Designing a nanobody against a Rhodobacterales universal stress family protein

Target sequence: MYKNILVPVAVDHGPHLGEVLGVARAVRAEGGTITVLTVAEAIPPYVSQYLPEGQDAKARDMIREELEGEFQDSPDVEVRVVTGHAGMTIVDFAKTHGVDCIVMHSHRPGLQDYFLGSTAARVVRHAPCSVHVVR

Starting nanobody, numbered sequentially along the chain: QVQLQESGGGLVQPGGSLRLSCAASGRISRNSVPSWFRQAPGKEREFVATALAGGIVKFYADSVQGRFTVSRDNAKNTVYLQMNSLKPEDTAVYYCAISQYDDDGEPSDYWGQGTQVTVSS

Modelled complex:
């Protein structure tokens, strides 16, 4: 059983969130924590110069508020939003926050939906902890 | 690599509407940042619209606020710009741009070739 579980989710996570969260709760030790993490891409400089100051932070806040609304009946879940490359950021977050298990979906549907997505593949290869990939 | 192709431009009367499409030939991340720019003859390229955070947050240039809507359809790998209440000053070549991280964690920026929009009576 794990005490510090990370659940990475896409910005438009869709119907798979319930599946990964169910697995996270099933493997969580009593008193353990679950962090839902969304990684957002940075606003490119050729766009950011036209936006209000602090727009990256505002965008992250809006994502967090939307996700927190979905978890209002789940006080056991903390929501975090960070900016960066998804796979690299998930691995770094796990290292710096003492994550002992990552629970994530394998990939989104696409031309090669029988393979791991690039994010899941990077996490499996480089994570400092157990990784549970939900299919 | 990703290639972008705009379509849907054309000639329209003032007050009319057009819907521009930006189709991508490669995989676009759901987290990617699409934007629209335009360039009128003899003027510098100017920002029109962008969709951040997978479309949750949208921004528009003041000149198009309330008339234009940016959107995306991830299943079709396509970004849209709905343009309503068109004015002669909207006449320009419209460009789609998309930014996303590559596998090495570096931003990759892609631009289309543009589609002409002409608003004239």
């Amino acid at each position: 059983m794990y005490k510090n579980i990370l659940v990475p989710v896409a910005v438009d996570h869709g119907p798979h969130l319930g599946e990964v969260l169910g697995v996270a709760r099933a493997v969580r030790a009593e008193g353990g924590t679950i962090t839902v993490l969304t990684v957002a891409e940075a606003i490119p400089p050729y766009v950011s110069q036209y936006l209000p100051e602090g727009q990256d932070a505002k965008a992250r806040d809006m994502i967090r508020e939307e996700l927190e609304g979905e978890f209002q009946d789940s006080p056991d879940v903390e929501v975090r939003v960070v900016t960066g490359h998804a796979g690299m950021t998930i691995v770094d977050f796990a290292k710096t926050h003492g994550v002992d298990c990552i629970v994530m979906h394998s990939h989104r549907p696409g031309l090669q939906d029988y393979f791991l997505g690039s994010t899941a593949a990077r996490v499996v290869r480089h994570a400092p902890c157990s990784v549970h990939v939900v299919r | 690599q990703v290639q972008l192709q705009e379509s849907g431009g054309g000639l329209v009367q003032p007050g009319g509407s057009l819907r521009l499409s930006c189709a991508a030939s490669g995989r676009i991340s759901r987290n990617s940042v699409p934007s629209w720019f335009r360039q009128a003859p003899g003027k510098e390229r100017e920002f029109v619209a962008t969709a951040l955070a997978g479309g949750i947050v949208k921004f528009y240039a003041d000149s198009v606020q309330g008339r234009f809507t940016v959107s995306r359809d991830n299943a079709k790998n396509t970004v849209y710009l709905q343009m309503n209440s068109l004015k002669p000053e909207d006449t320009a070549v419209y460009y789609c741009a998309i930014s996303q991280y590559d596998d090495d964690g570096e931003p990759s920026d892609y631009w289309g070739q543009g589609t002409q929009v002409t608003v004239s009576s």

Every structure and binding outcome described here is a computational prediction, not a measurement.

Is there any binding penalty from Arg27Glu/Ser99Asp? None is predicted, and no bonus either. The replacement at 27 removes a positive charge near target Arg108, while Asp99 rests against target Pro44 as serine does. Relieving the likely repulsion brings no net gain in this mutant, so the starting design remains the parent sequence.

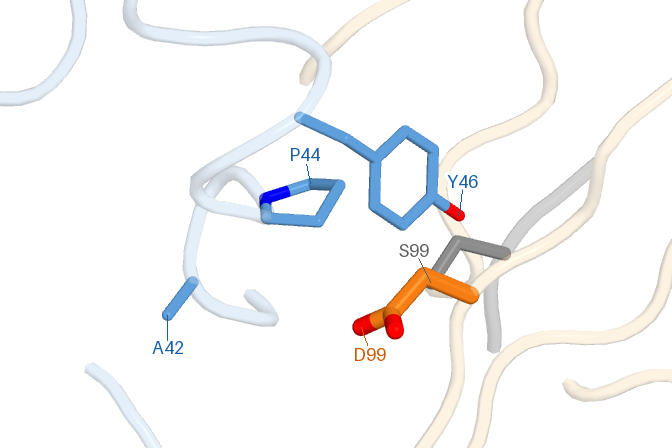
Ser99Asp near target Pro44 and Tyr46, with the old side chain gray, the new one orange and target residues blue. The close-ups each come from a single predicted structure, whose polar contacts are dashed; the text follows the consensus of the predictions, so the two can differ.

How does Pro34Asp/Tyr101Arg/Pro107Glu affect the bound state? The model stabilises it, and this mutant becomes the parent sequence. In CDR3, Tyr101 lies against target Glu41 and bonds to it through the backbone, whereas Arg101 forms a salt bridge with it. Both touch target His85. Glu107 grazes target Pro44, and Asp34 makes no lasting contact. Charge pairing is a plausible cause, though no replacement is tested alone.

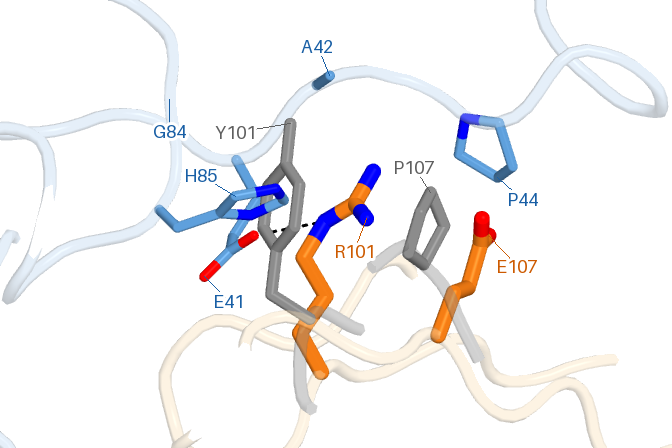
Tyr101Arg and Pro107Glu with target Glu41, Pro44 and His85.

What's the verdict on Gly54Phe/Gln100Glu/Asp102Asn? Neutral: predicted binding is about the same, and the parent sequence stays. Phe54 in CDR2 covers target Val11 and Asp12, where glycine only brushes the valine. Neighbouring Ala53 loses that valine, however, so one contact may simply replace another. The other replacements hardly reach the target.

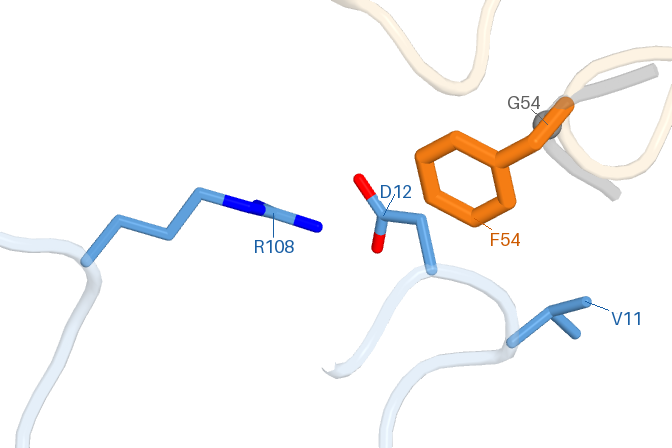
Gly54Phe beside target Val11 and Asp12.

Does Ser29Ala/Ser35Pro/Ser99Gln cost any binding? Yes, a penalty is predicted, and the mutant is dropped. In this parent sequence, Ser99 hydrogen-bonds to target Tyr46. The longer glutamine keeps the contact without the bond, and Asp103 loses its holds on target Ser118 and Arg122. These losses may outweigh Pro35's new contacts with target Tyr46 and Val47.

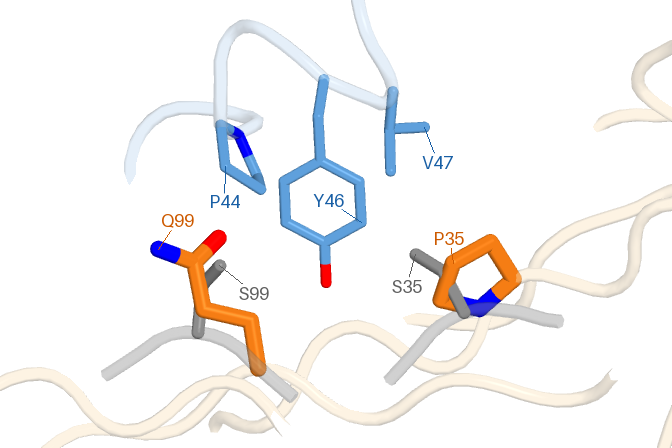
Ser99Gln and Ser35Pro with target Pro44, Tyr46 and Val47.

What does Gly54Leu/Ser99Glu/Arg101Tyr do to the bound state? It is predicted to destabilise it. Leu54 reaches target Val11 and Asp12, but the salt bridge from 101 and the hydrogen bond from 99 both disappear. Glu99 also puts a negative charge near target Glu41, plausibly turning attraction into repulsion. The parent sequence stands.

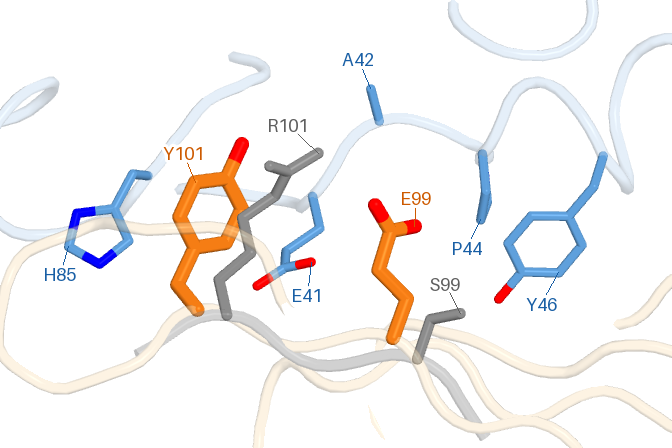
Ser99Glu and Arg101Tyr near target Glu41, Pro44 and Tyr46.

How does Ser99Ala/Asp102Asn fare? Unfavourably, with weaker predicted binding, so it is set aside. Alanine lacks serine's hydroxyl and touches target Pro44 instead of bonding to target Tyr46. Position 102 has no stable contact either way, which makes the missing hydroxyl the likelier explanation.

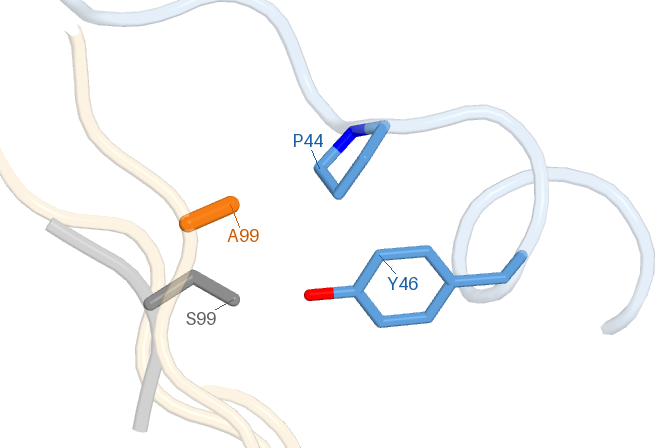
Ser99Ala beside target Pro44 and Tyr46.

Is there a binding penalty from Asn31Thr/Lys58Thr/Ser99Glu? The model says yes, and the parent sequence is kept. Thr31 only skims target Glu41, which asparagine lies against, and position 58 remains peripheral. Glu99 touches target Tyr46 without a hydrogen bond, while Ala97 and Asp109 lose that ring. A looser hold on it may contribute.

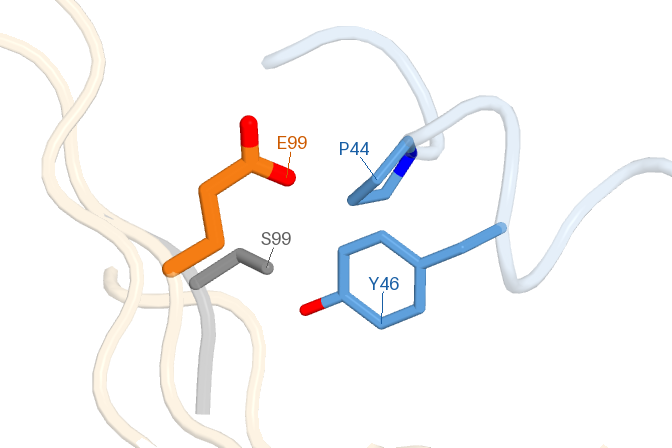
Ser99Glu with target Pro44 and Tyr46.

How would you characterise the impact of Ser35Ala/Gly105Ser? The modelled bound state is destabilised, so neither is kept. Position 35 grazes target Val47 either way. Position 105 loses a faint contact with target His85, and Asp103 loses a hydrogen bond to target Ser118. CDR3 may need glycine's flexibility, but the contacts explain little.

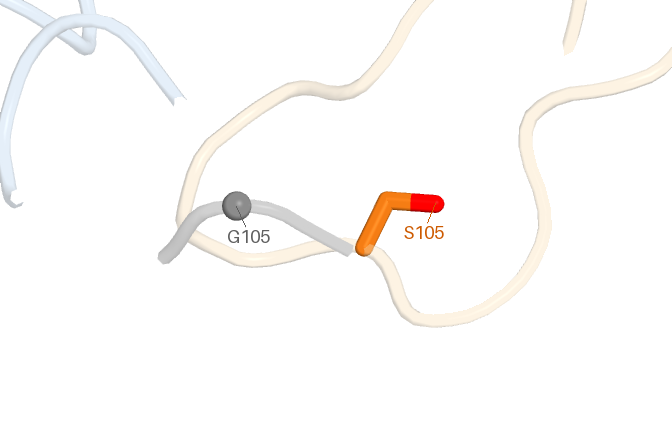
Gly105Ser, with the old binder laid onto the new pose and no target residue close enough to draw.

What's the verdict on Ala53Val/Ile56Leu? Strongly unfavourable: predicted binding is far weaker, and the mutant is discarded. Val53 keeps alanine's contact with target Ile63 but loses target Val11. Ile56 sits against target Ile63 and Glu66, whereas leucine only brushes target Met62 and Glu66. Both replacements are hydrophobic, suggesting that shape matters at this helix.

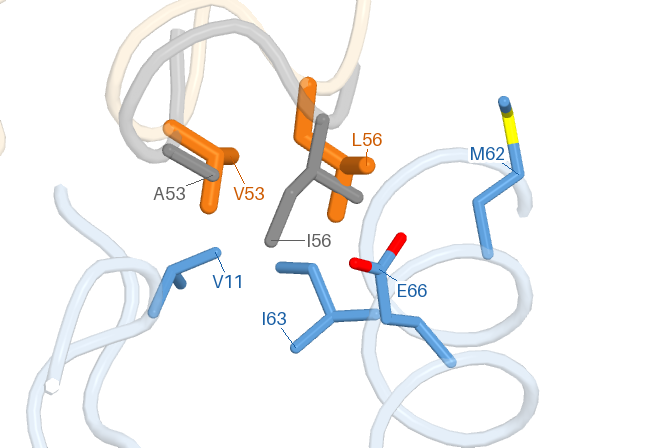
Ile56Leu and Ala53Val with target Val11, Met62, Ile63 and Glu66.

Any binding penalty from Gly54Phe/Asp109Glu? The prediction shows neither penalty nor bonus, leaving the parent sequence in place. Phe54 meets target Asp12, but Ala53 again loses target Val11. Glu109 touches target Tyr46 just as aspartate does, so its extra length appears to add little.

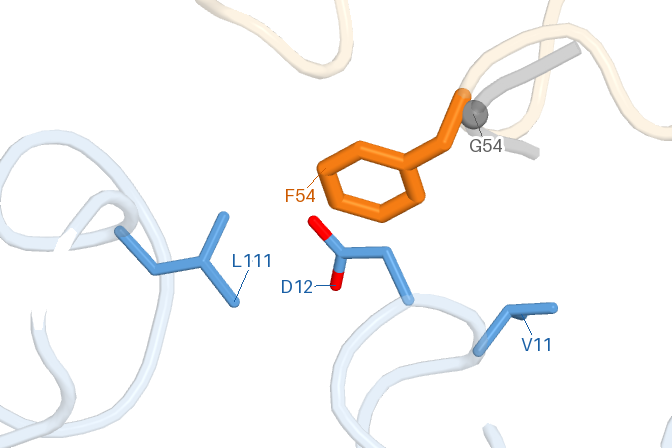
Gly54Phe near target Val11 and Asp12.

How does the bound state respond to Ala53Leu/Gly54Lys/Ile98Asn? It is predicted to be greatly destabilised, and the parent sequence remains. The model cannot place this mutant reliably, so its contacts are unknown. Leucine may crowd the space alanine fills between target Val11 and Ile63, but the other replacements could equally be responsible.

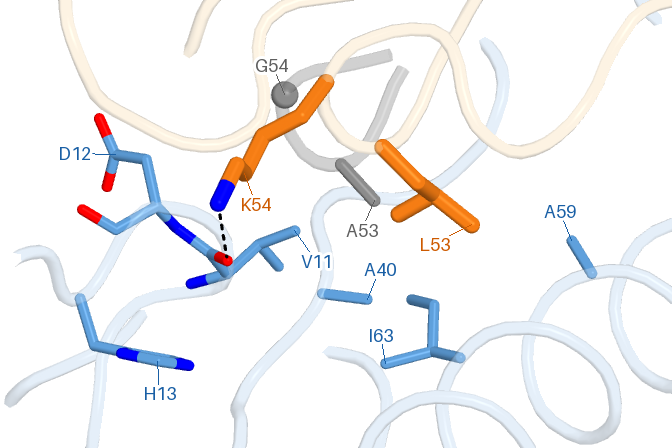
Ala53Leu and Gly54Lys near target Val11, Asp12 and Ile63.

How does Val57Tyr/Ser99Phe/Arg101Asn fare? Computed binding is essentially unchanged, and the mutant is not adopted. Tyr57 trades valine's contacts with target Met62 and Ile63 for target Ile43 and a hydrogen bond to target Gln55. Phe99 loses serine's bond but spans target Glu41, Pro44 and Tyr46. Asn101 exchanges the salt bridge for hydrogen bonds to target Glu41 and His85. Gains and losses seem to balance.

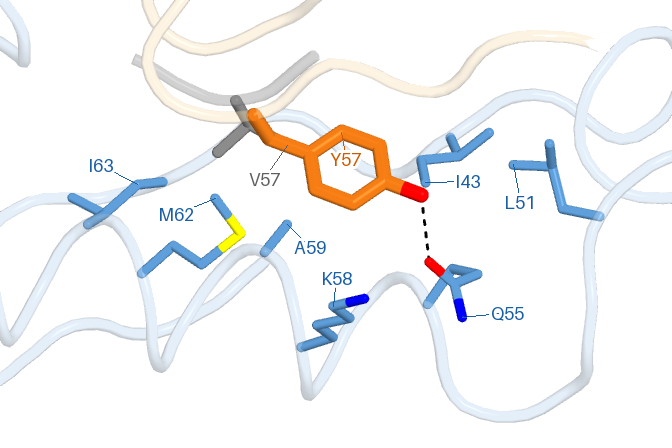
Val57Tyr among target Ile43, Gln55, Ala59, Met62 and Ile63.

Does Asp102Asn/Ser108Tyr carry a binding penalty? No, a bonus is predicted, and this mutant becomes the parent sequence. Tyr108 in CDR3 reaches target Tyr46, which serine does not, while Asn102 stays clear of the target. The pose shifts: Phe37 and Ala97 leave target Tyr46, and Phe59 gains target Ile43 and Lys58. Contact between the two aromatic rings is a likely contributor.

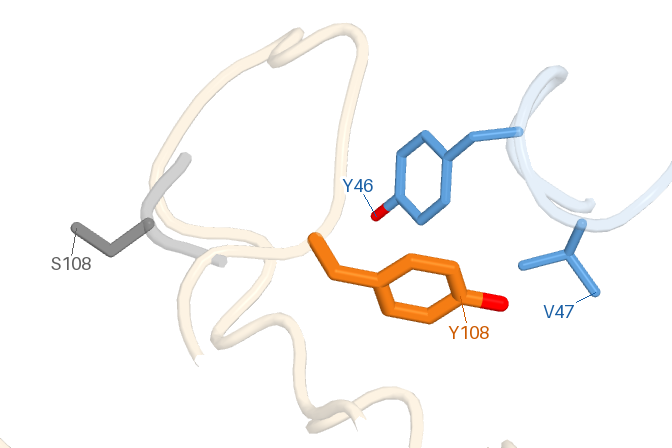
Ser108Tyr with target Tyr46 and Val47, the old binder laid onto the new pose.

What is the impact of Arg30Lys/Gly54Phe/Gln100Glu on the bound state? It is stabilised in the model, and all three replacements join the parent sequence. Gly54 has no lasting contact in the shifted pose, so Phe54 adds fresh contact with target Val11 and Asp12. That may explain why it accompanies a gain here, unlike in earlier mutants. Lys30 gives up arginine's slight touch on target Asp12, and Glu100 stays off the interface.

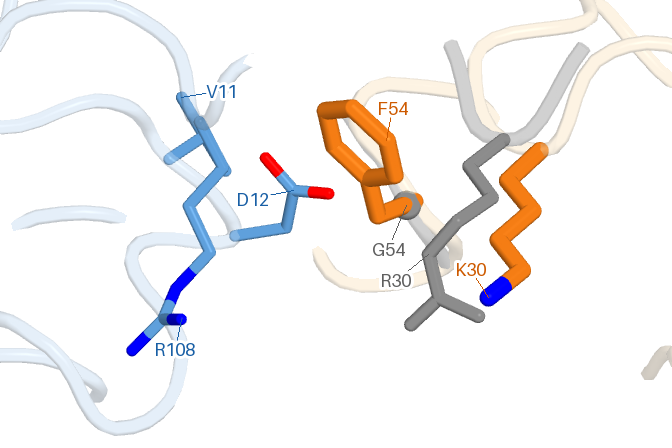
Gly54Phe and Arg30Lys near target Val11 and Asp12.

What's the verdict on Phe54Gly/Tyr108Ser? Unfavourable, with weaker predicted binding, so both rings stay. Glycine merely grazes target Val11, and serine loses target Tyr46 and Val47. The pose shifts and Phe59 sheds several contacts. A new salt bridge from Lys30 to target Asp12 does not make up the difference. This supports the rings as a pair without separating their contributions.

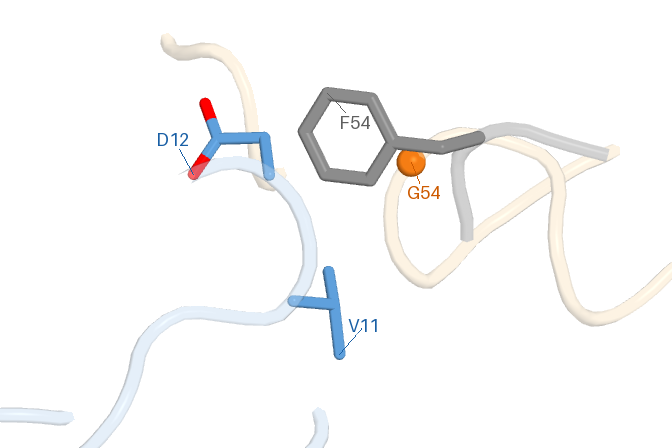
Phe54Gly beside target Val11 and Asp12.

Any binding penalty from Thr50Ser/Lys58Ser/Arg101Pro? Yes, a large one is predicted, and the mutant is dropped. Proline can form neither arginine's salt bridge to target Glu41 nor its hydrogen bond to the backbone of target Ala42. Ser50, a methyl group short of threonine, loosens contact with target Val47, and position 58 loses its light touch on target Met62. The pose also shifts, breaking Ser99's bond to target Tyr46, so several losses probably combine.

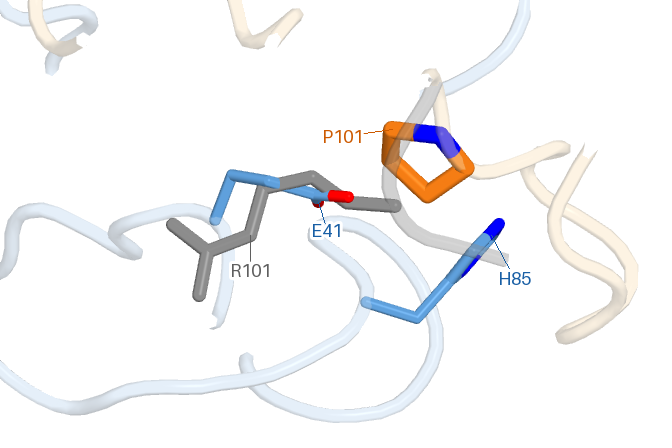
Arg101Pro with target Glu41 and His85, the old binder laid onto the new pose.

The best design carries Arg30Lys/Pro34Asp/Gly54Phe/Gln100Glu/Tyr101Arg/Asp102Asn/Pro107Glu/Ser108Tyr. It has a confidently modelled interface and is predicted to bind far better than the starting nanobody.

Its sequence: QVQLQESGGGLVQPGGSLRLSCAASGRISKNSVDSWFRQAPGKEREFVATALAFGIVKFYADSVQGRFTVSRDNAKNTVYLQMNSLKPEDTAVYYCAISERNDDGEEYDYWGQGTQVTVSS

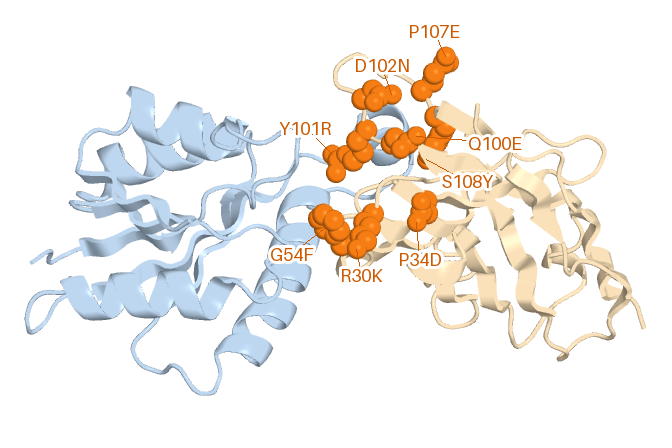
The whole final complex, with the target pale blue, the binder pale orange and side chains that differ from the start as orange spheres.

What does this target want from a binder? The predictions favour a largely hydrophobic surface with a few well-placed polar groups. Around target Tyr46 and Val47, they favour aromatic Tyr108, the small hydroxyl of Ser99 and the methyl-bearing Thr50. Target Glu41 suits a positive or hydrogen-bonding partner, supplied by Arg101 and Asn31. Framework Phe37 and Phe47 cover target Tyr50, while Ile56, Val57 and Phe59 line the target helix from Gln55 to Glu66. With Tyr108 present, Phe54 over target Val11 and Asp12 is also favoured.

The predictions argue against enlarging Ala53, swapping Ile56 for leucine, putting proline at 101, or replacing Ser99 with alanine, glutamine or glutamate. Each was tested alongside other replacements, so these cautions are inferences about modelled binding.